Biochemist: The site on this SirA family protein from Chloroflexota combines an arginine-rich helix, a strand with exposed backbone and a loop bearing a phenylalanine. How does a nanobody meet charge, hydrogen bonding and nonpolar surface all at once?

The target is: MTALTPASVNELTPTKTLDNRGGDCASGFVQLLEVMDSVPAGGVLEVLSTDPASRRELRDWTQRAGHDLLDASTTGPFWRREFRFLIRKGTN

The starting nanobody is: EVQLVESGGGLVQPGGSLRLSCAASGFTFRFFDMYWVRQAPGKGLEWVANIITRGEEKYYVDSVKGRFTISRDNAKKSLYLQMNSLRAEDTAVYYCARDESDAIADPDNLGGLIYRGQGTLVTVSS

Backbone model:
Amino acid sequence: MTALTPASVNELTPTKTLDNRGGDCASGFVQLLEVMDSVPAGGVLEVLSTDPASRRELRDWTQRAGHDLLDASTTGPFWRREFRFLIRKGTN
Amino acid sequence: EVQLVESGGGLVQPGGSLRLSCAASGFTFRFFDMYWVRQAPGKGLEWVANIITRGEEKYYVDSVKGRFTISRDNAKKSLYLQMNSLRAEDTAVYYCARDESDAIADPDNLGGLIYRGQGTLVTVSS
Repeated sequence: MTALTPASVNELTPTKTLDNRGGDCASGFVQLLEVMDSVPAGGVLEVLSTDPASRRELRDWTQRAGHDLLDASTTGPFWRREFRFLIRKGTN
Repeated sequence: EVQLVESGGGLVQPGGSLRLSCAASGFTFRFFDMYWVRQAPGKGLEWVANIITRGEEKYYVDSVKGRFTISRDNAKKSLYLQMNSLRAEDTAVYYCARDESDAIADPDNLGGLIYRGQGTLVTVSS
């Protein structure tokens, strides 16, 4: 089983995208749970965020929920930093 | 635990070059933006450069553009700073830093860079 590389992660087409840019983590988390229910096992959810708290919270939640965090990346200048996460839904 | 260990500092003449290295452990290195910051004698902490998780975007303070190059090797969990055309004003302790997961570092507020190594001293003097 070959580990994913940064280039191959960039080529993944997510099953769904949750765009929570401009929102907060609390409302985004409720939406995350709802959207993830609709993602099939092994499917990939893309999450977009501008709240810096989402980085720790999504890493922590993904591990506890039994999903795989495939990518966590940033882009943009300091005053308009955006975050992107790719999460593969686990079997449990 | 998060550990960052800087190396590669030393005494160098103006116009010279140094390459700084930072070895990271205790976290998933490829998931974090990485930073070089420095502190000159008697001054506060200054952001020098940062590099995004995949190394595709690199940002520099204006005073080092064209002279310094930040890079990373995610497989080796290492961060680098190539410093060319060094000047006396580059004299400082240089720190490798990782941002805190729930904060954003910026040029005017470095409070989110709580994970730093012990630093490596760069002295540029004739």

Structural biologist: We can compare mutants with the baseline, the best design so far. All structures and outcomes here are computed, not measured. Numbering runs sequentially along each chain rather than by an antibody scheme.

Biochemist: What does R54Y do in the binder's CDR2?

Structural biologist: Predicted affinity decreases. Arginine lies against target P6, hydrogen-bonds to N10 and pairs with D71, despite the positive R84 nearby. Tyrosine cannot supply that salt bridge, a plausible cost, although the mutant has no reliable pose.

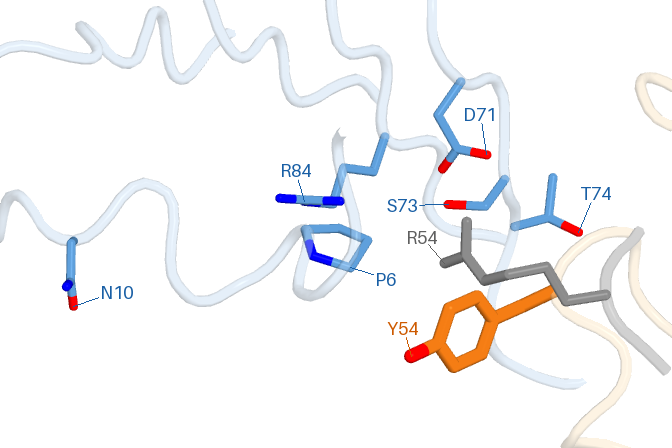
R54Y near target N10, D71 and R84, with the old side chain gray, the new one orange and target residues blue. Throughout, dashed lines are the polar contacts of just the one model drawn; a bond that most other predictions lack is treated as absent in the text.

Biochemist: And E57M, in the same loop?

Structural biologist: It scores below the baseline. Glutamate only grazes target T75 and G76, and the mutant's placement is uncertain, so contacts don't explain this result.

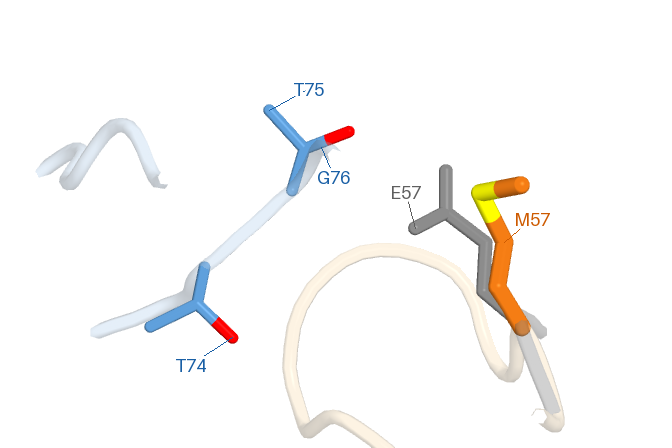
E57M near target T75 and G76, with the mutant overlaid on the earlier pose.

Biochemist: What about S101D in CDR3?

Structural biologist: It is predicted to bind far more tightly and becomes the baseline. Aspartate keeps serine's backbone hydrogen bond to target R55 and its contact with R56, while adding a salt bridge to R59. A carboxylate appears well matched to this positive helix. Binder I52 and T53 also gain contact with target T74.

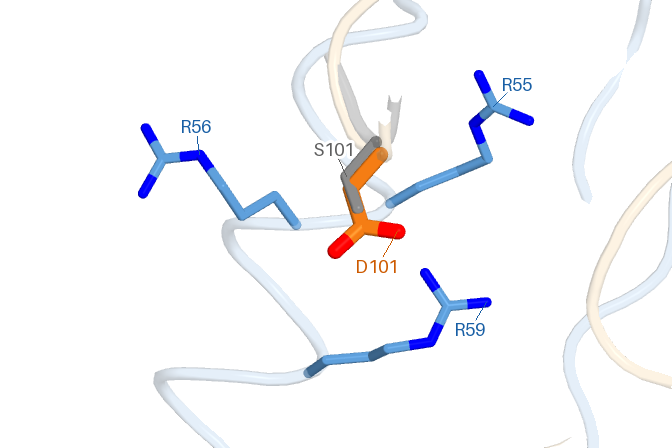
S101D beside target R55, R56 and R59.

Biochemist: Next door, how does D102Y fare?

Structural biologist: Predicted affinity is essentially unchanged, so aspartate stays. Both residues touch target A53, but tyrosine gives up the salt bridge to R56. Elsewhere, binder R54 pairs with target D71, and binder I52 loses its packing against target T74. These changes may offset each other.

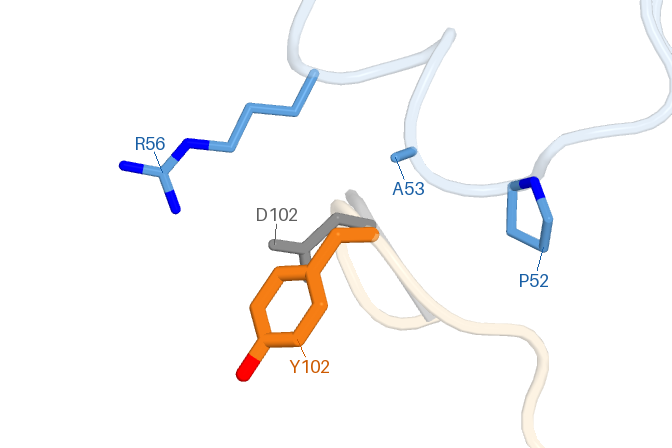
D102Y beside target A53 and R56.

Biochemist: What happens with D33Y in CDR1?

Structural biologist: The calculation strongly disfavors it. Aspartate rests against target T74, hydrogen-bonds to it and forms a salt bridge with R81. No dependable pose emerges with tyrosine, whose large, neutral ring probably suits this polar spot poorly.

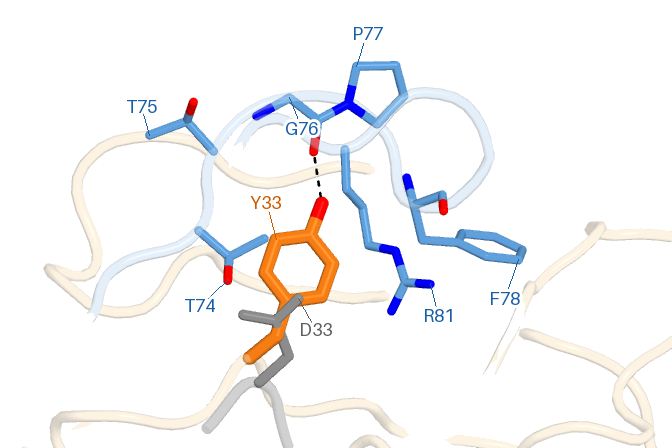
D33Y near target T74, F78 and R81.

Biochemist: And F31N?

Structural biologist: Predicted affinity falls sharply. The CDR1 phenylalanine lies across target L69, D71 and A72, whereas asparagine reaches only A72. The small amide seems unable to replace the ring's broad coverage of the strand.

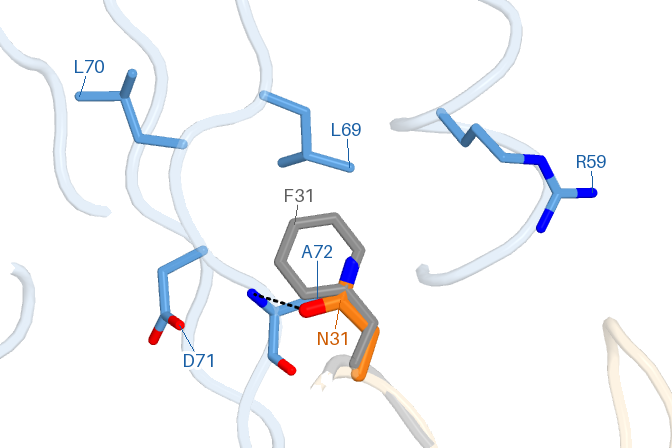
F31N beside target L69, D71 and A72.

Biochemist: Back at binder position 33, what does D33Q give?

Structural biologist: It scores far below the baseline. Glutamine can hydrogen-bond, but it is longer than aspartate and uncharged. Its placement is unresolved, though it shares with tyrosine an inability to salt-bridge to target R81, suggesting that the charge matters.

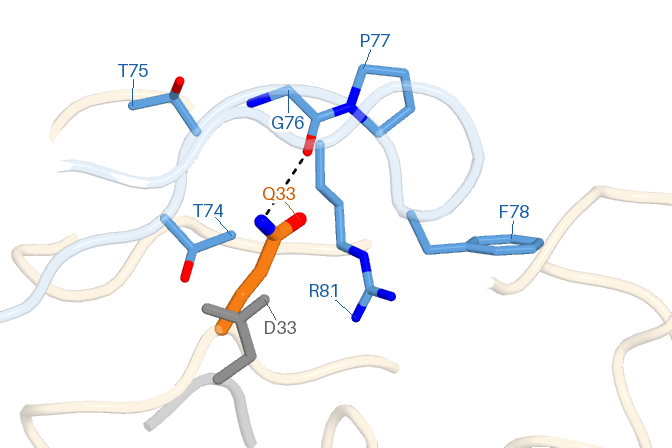
D33Q near target T74 and R81.

Biochemist: How about T53H in CDR2?

Structural biologist: That mutant is predicted to bind far more weakly. Threonine fits against target S73 and T74 and hydrogen-bonds to the T74 backbone. An imidazole may be too bulky so near the strand, but there is no trustworthy pose to confirm it.

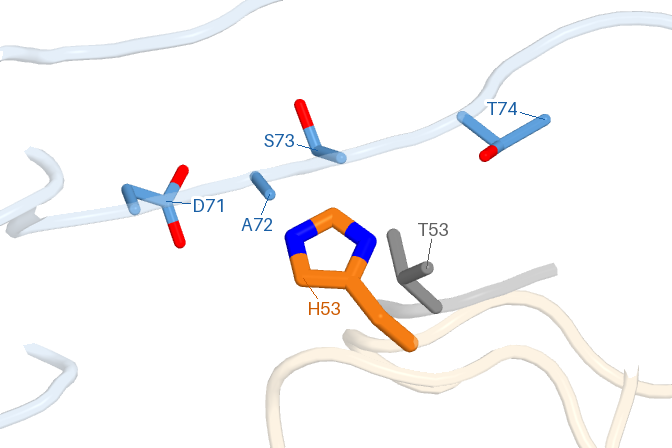
T53H beside target S73 and T74.

Biochemist: What does D101Y do?

Structural biologist: Predicted affinity drops steeply. Tyrosine removes the charge that pairs with target R59, and the complex cannot be placed with confidence. Both serine and tyrosine rank below aspartate, which points to a preference for an acid here.

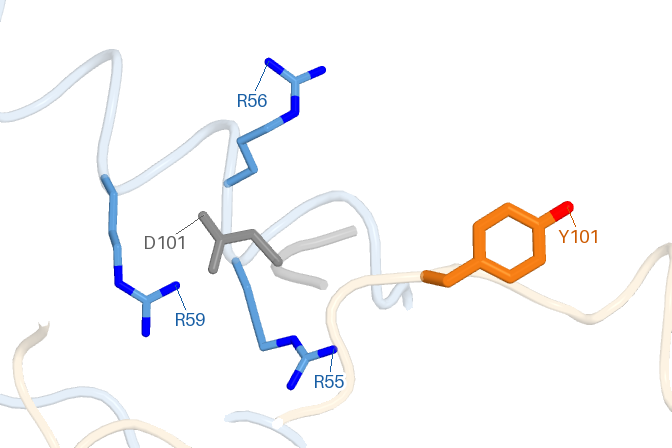
D101Y near target R55, R56 and R59, with the mutant overlaid on the earlier pose.

Biochemist: And T53S?

Structural biologist: It is heavily disfavored by the calculation. Serine retains the hydrogen bond to the target's T74 backbone but loses the packing against S73 and T74, although binder R54 now touches target S73. The hydroxyl alone appears insufficient, and threonine's methyl probably provides the close fit.

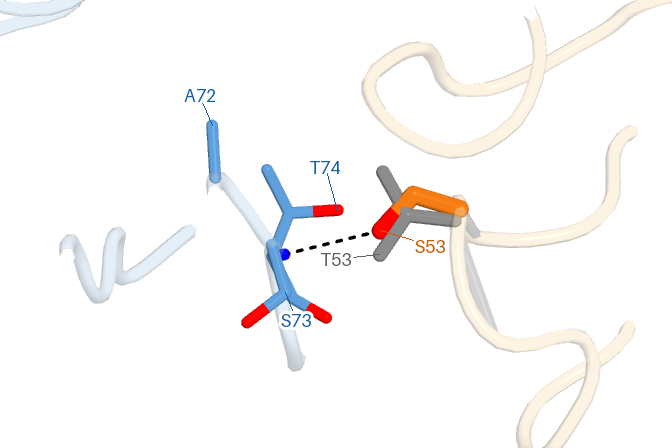
T53S beside target A72, S73 and T74.

Biochemist: Where does F32S, in CDR1, rank?

Structural biologist: Below the baseline. Phenylalanine just brushes target R59, and serine makes no lasting contact. Binder R54 gains bonds to target D71 and S73, but binder T53 loses its packing against target T74. The ring may act indirectly, by supporting the binding loops.

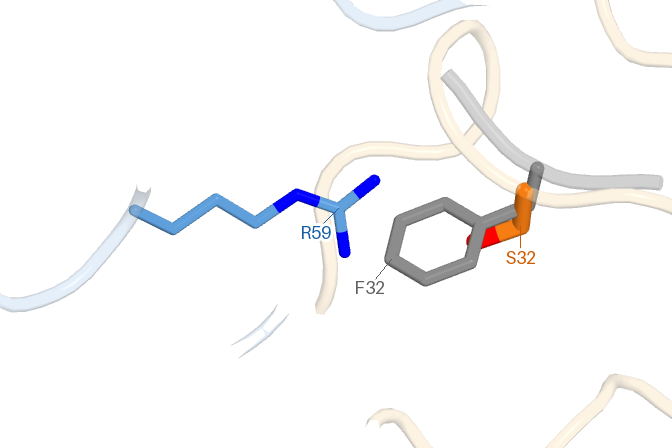
F32S near target R59.

Biochemist: What about I52S in CDR2?

Structural biologist: It is predicted to bind more weakly. Isoleucine leans on target T74 and T75, while serine hardly reaches T74. The shorter side chain seems to surrender that packing without compensation.

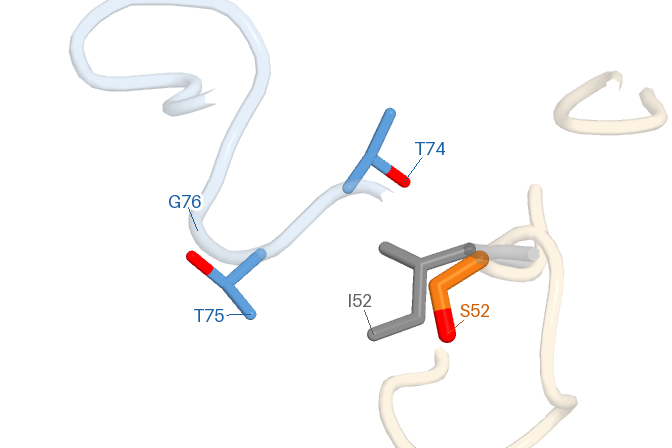
I52S near target T74 and T75.

Biochemist: How does A103Q in CDR3 compare?

Structural biologist: It scores about level with the baseline, and alanine is retained. Alanine's backbone hydrogen-bonds to target R55, whereas glutamine only skims P52 and R55. That particular bond may contribute little.

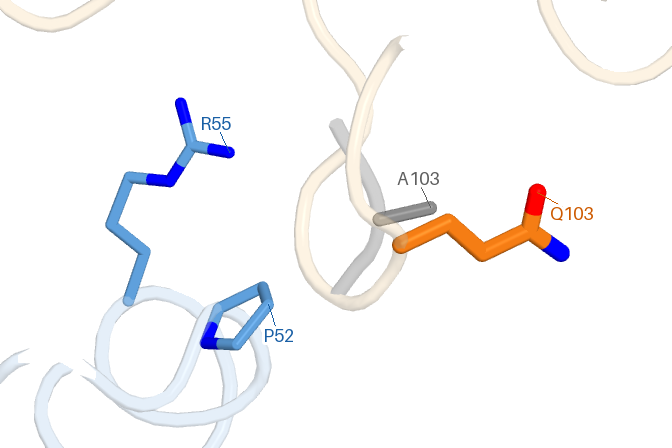
A103Q near target P52 and R55.

Biochemist: What about I52N?

Structural biologist: Predicted affinity increases, and this edit joins S101D in the baseline. Asparagine trades packing against target T74 and T75 for a hydrogen bond to the T74 backbone. Binder T53 adds a bond from its own backbone to target T74, and binder R54 pairs with target D71, though binder R30 loses contact with target P6. The amide apparently reaches a partner that serine's shorter side chain misses.

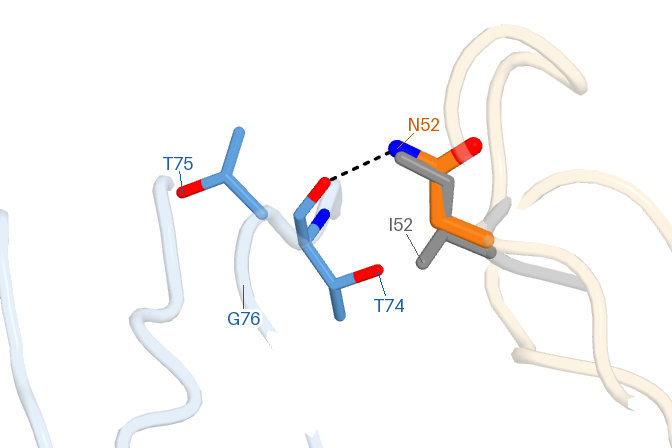
I52N near target T74, T75 and G76.

Biochemist: What follows from R30D in CDR1?

Structural biologist: The calculation disfavors it. Arginine hydrogen-bonds to the target's L70 backbone and salt-bridges to D71. Aspartate makes only glancing contact with target P6 and A72, and the bond from binder T53's backbone to target T74 disappears. An acid is probably unwelcome near target D71, however positive the helix is.

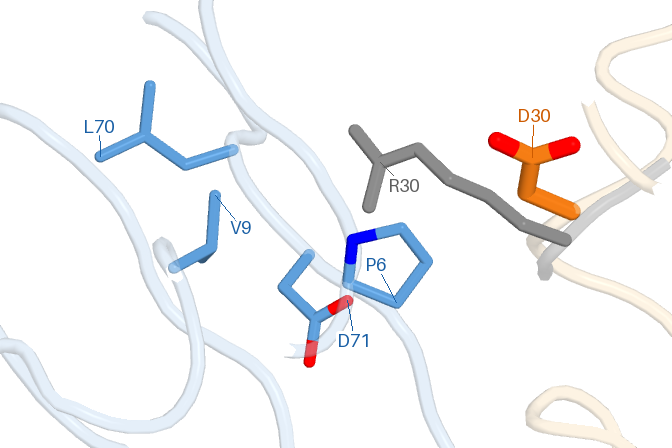
R30D near target P6, L70 and D71.

Biochemist: And P107T in CDR3?

Structural biologist: Predicted affinity goes down. Proline sits against target F78, while threonine has no persistent target contact. Proline's ring may both offer a nonpolar face to the phenyl group and hold the loop in shape.

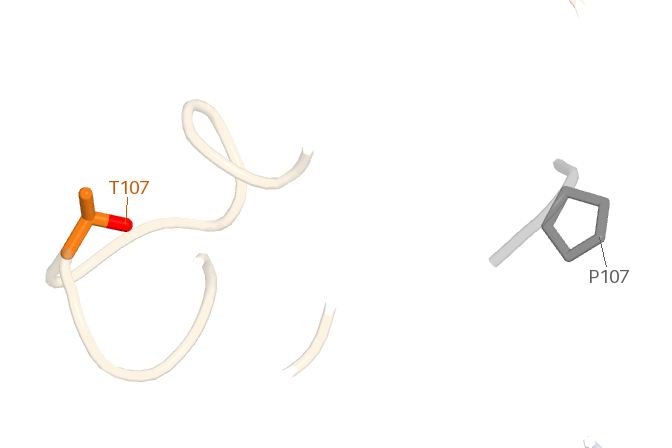
P107T, with the earlier binder overlaid on the new pose and no target residue near enough to draw.

Biochemist: How does F31L fare?

Structural biologist: It is predicted to bind much more weakly. Phenylalanine spans target L69 through A72, but leucine touches only L69. Binder R30 loses its salt bridge, and binder T53 exchanges its hydrogen bonds with target T74 for contacts with A72. Binder F32 gains packing against target R59. Since asparagine also fares poorly, the broad aromatic face seems to matter beyond simple hydrophobicity.

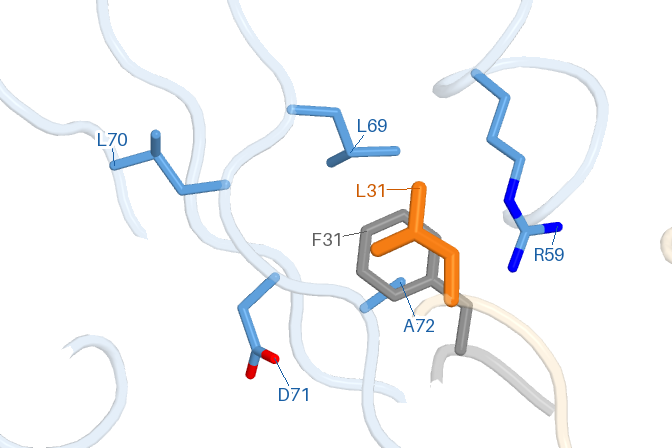
F31L near target R59 and L69 through A72.

Biochemist: And T53L?

Structural biologist: It scores far below the baseline. Leucine is larger than threonine and has no hydroxyl for the target's T74 backbone, and its pose is uncertain. Alongside histidine and serine, it suggests that this position needs compact packing and hydrogen bonding together.

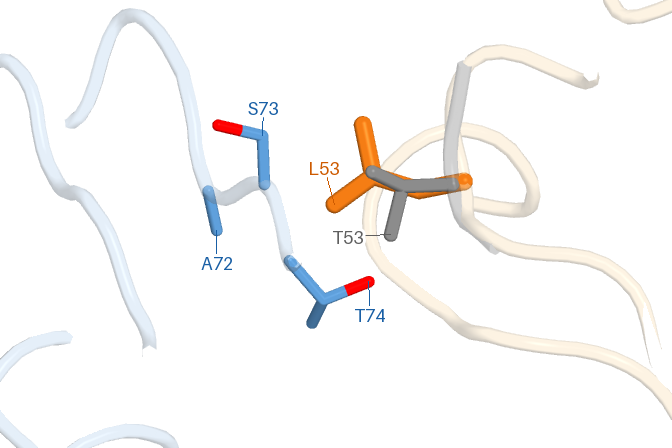
T53L near target A72, S73 and T74, with the mutant overlaid on the earlier pose.

Biochemist: Which design ranks highest overall?

Structural biologist: S101D+I52N, which is predicted to bind far more tightly than the start. Its interface is modelled with moderate confidence.

Its sequence is: EVQLVESGGGLVQPGGSLRLSCAASGFTFRFFDMYWVRQAPGKGLEWVANINTRGEEKYYVDSVKGRFTISRDNAKKSLYLQMNSLRAEDTAVYYCARDEDDAIADPDNLGGLIYRGQGTLVTVSS

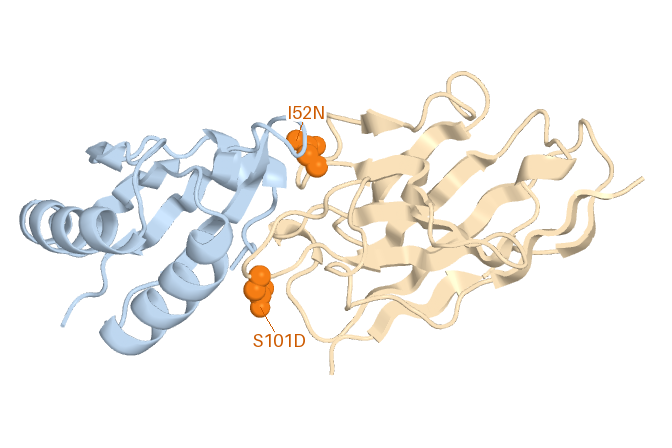
The whole S101D+I52N complex, with the target pale blue, the binder pale orange and the changed side chains as orange spheres.

Biochemist: So what does this target want from a binder?

Structural biologist: The predictions favor charge matched locally. Aspartates at binder positions 33 and 101 meet target R81 and R59, while arginines at binder positions 30 and 54 meet target D71. Binder D99 also pairs with target R55 and R81, though no mutant tests it.

Along the strand, they favor an aromatic ring at binder position 31, with asparagine at 52 and threonine at 53 bonding to the target's T74 backbone. Target F78 is covered by binder P107 and the untested I104 and D106. Binder F32 and E57 are worth keeping for less obvious reasons, whereas positions 102 and 103 each tolerate the replacement examined.

Above all, the predictions argue against removing the acids at binder positions 33 and 101, giving up the ring at 31, or making the threonine at 53 either larger or smaller.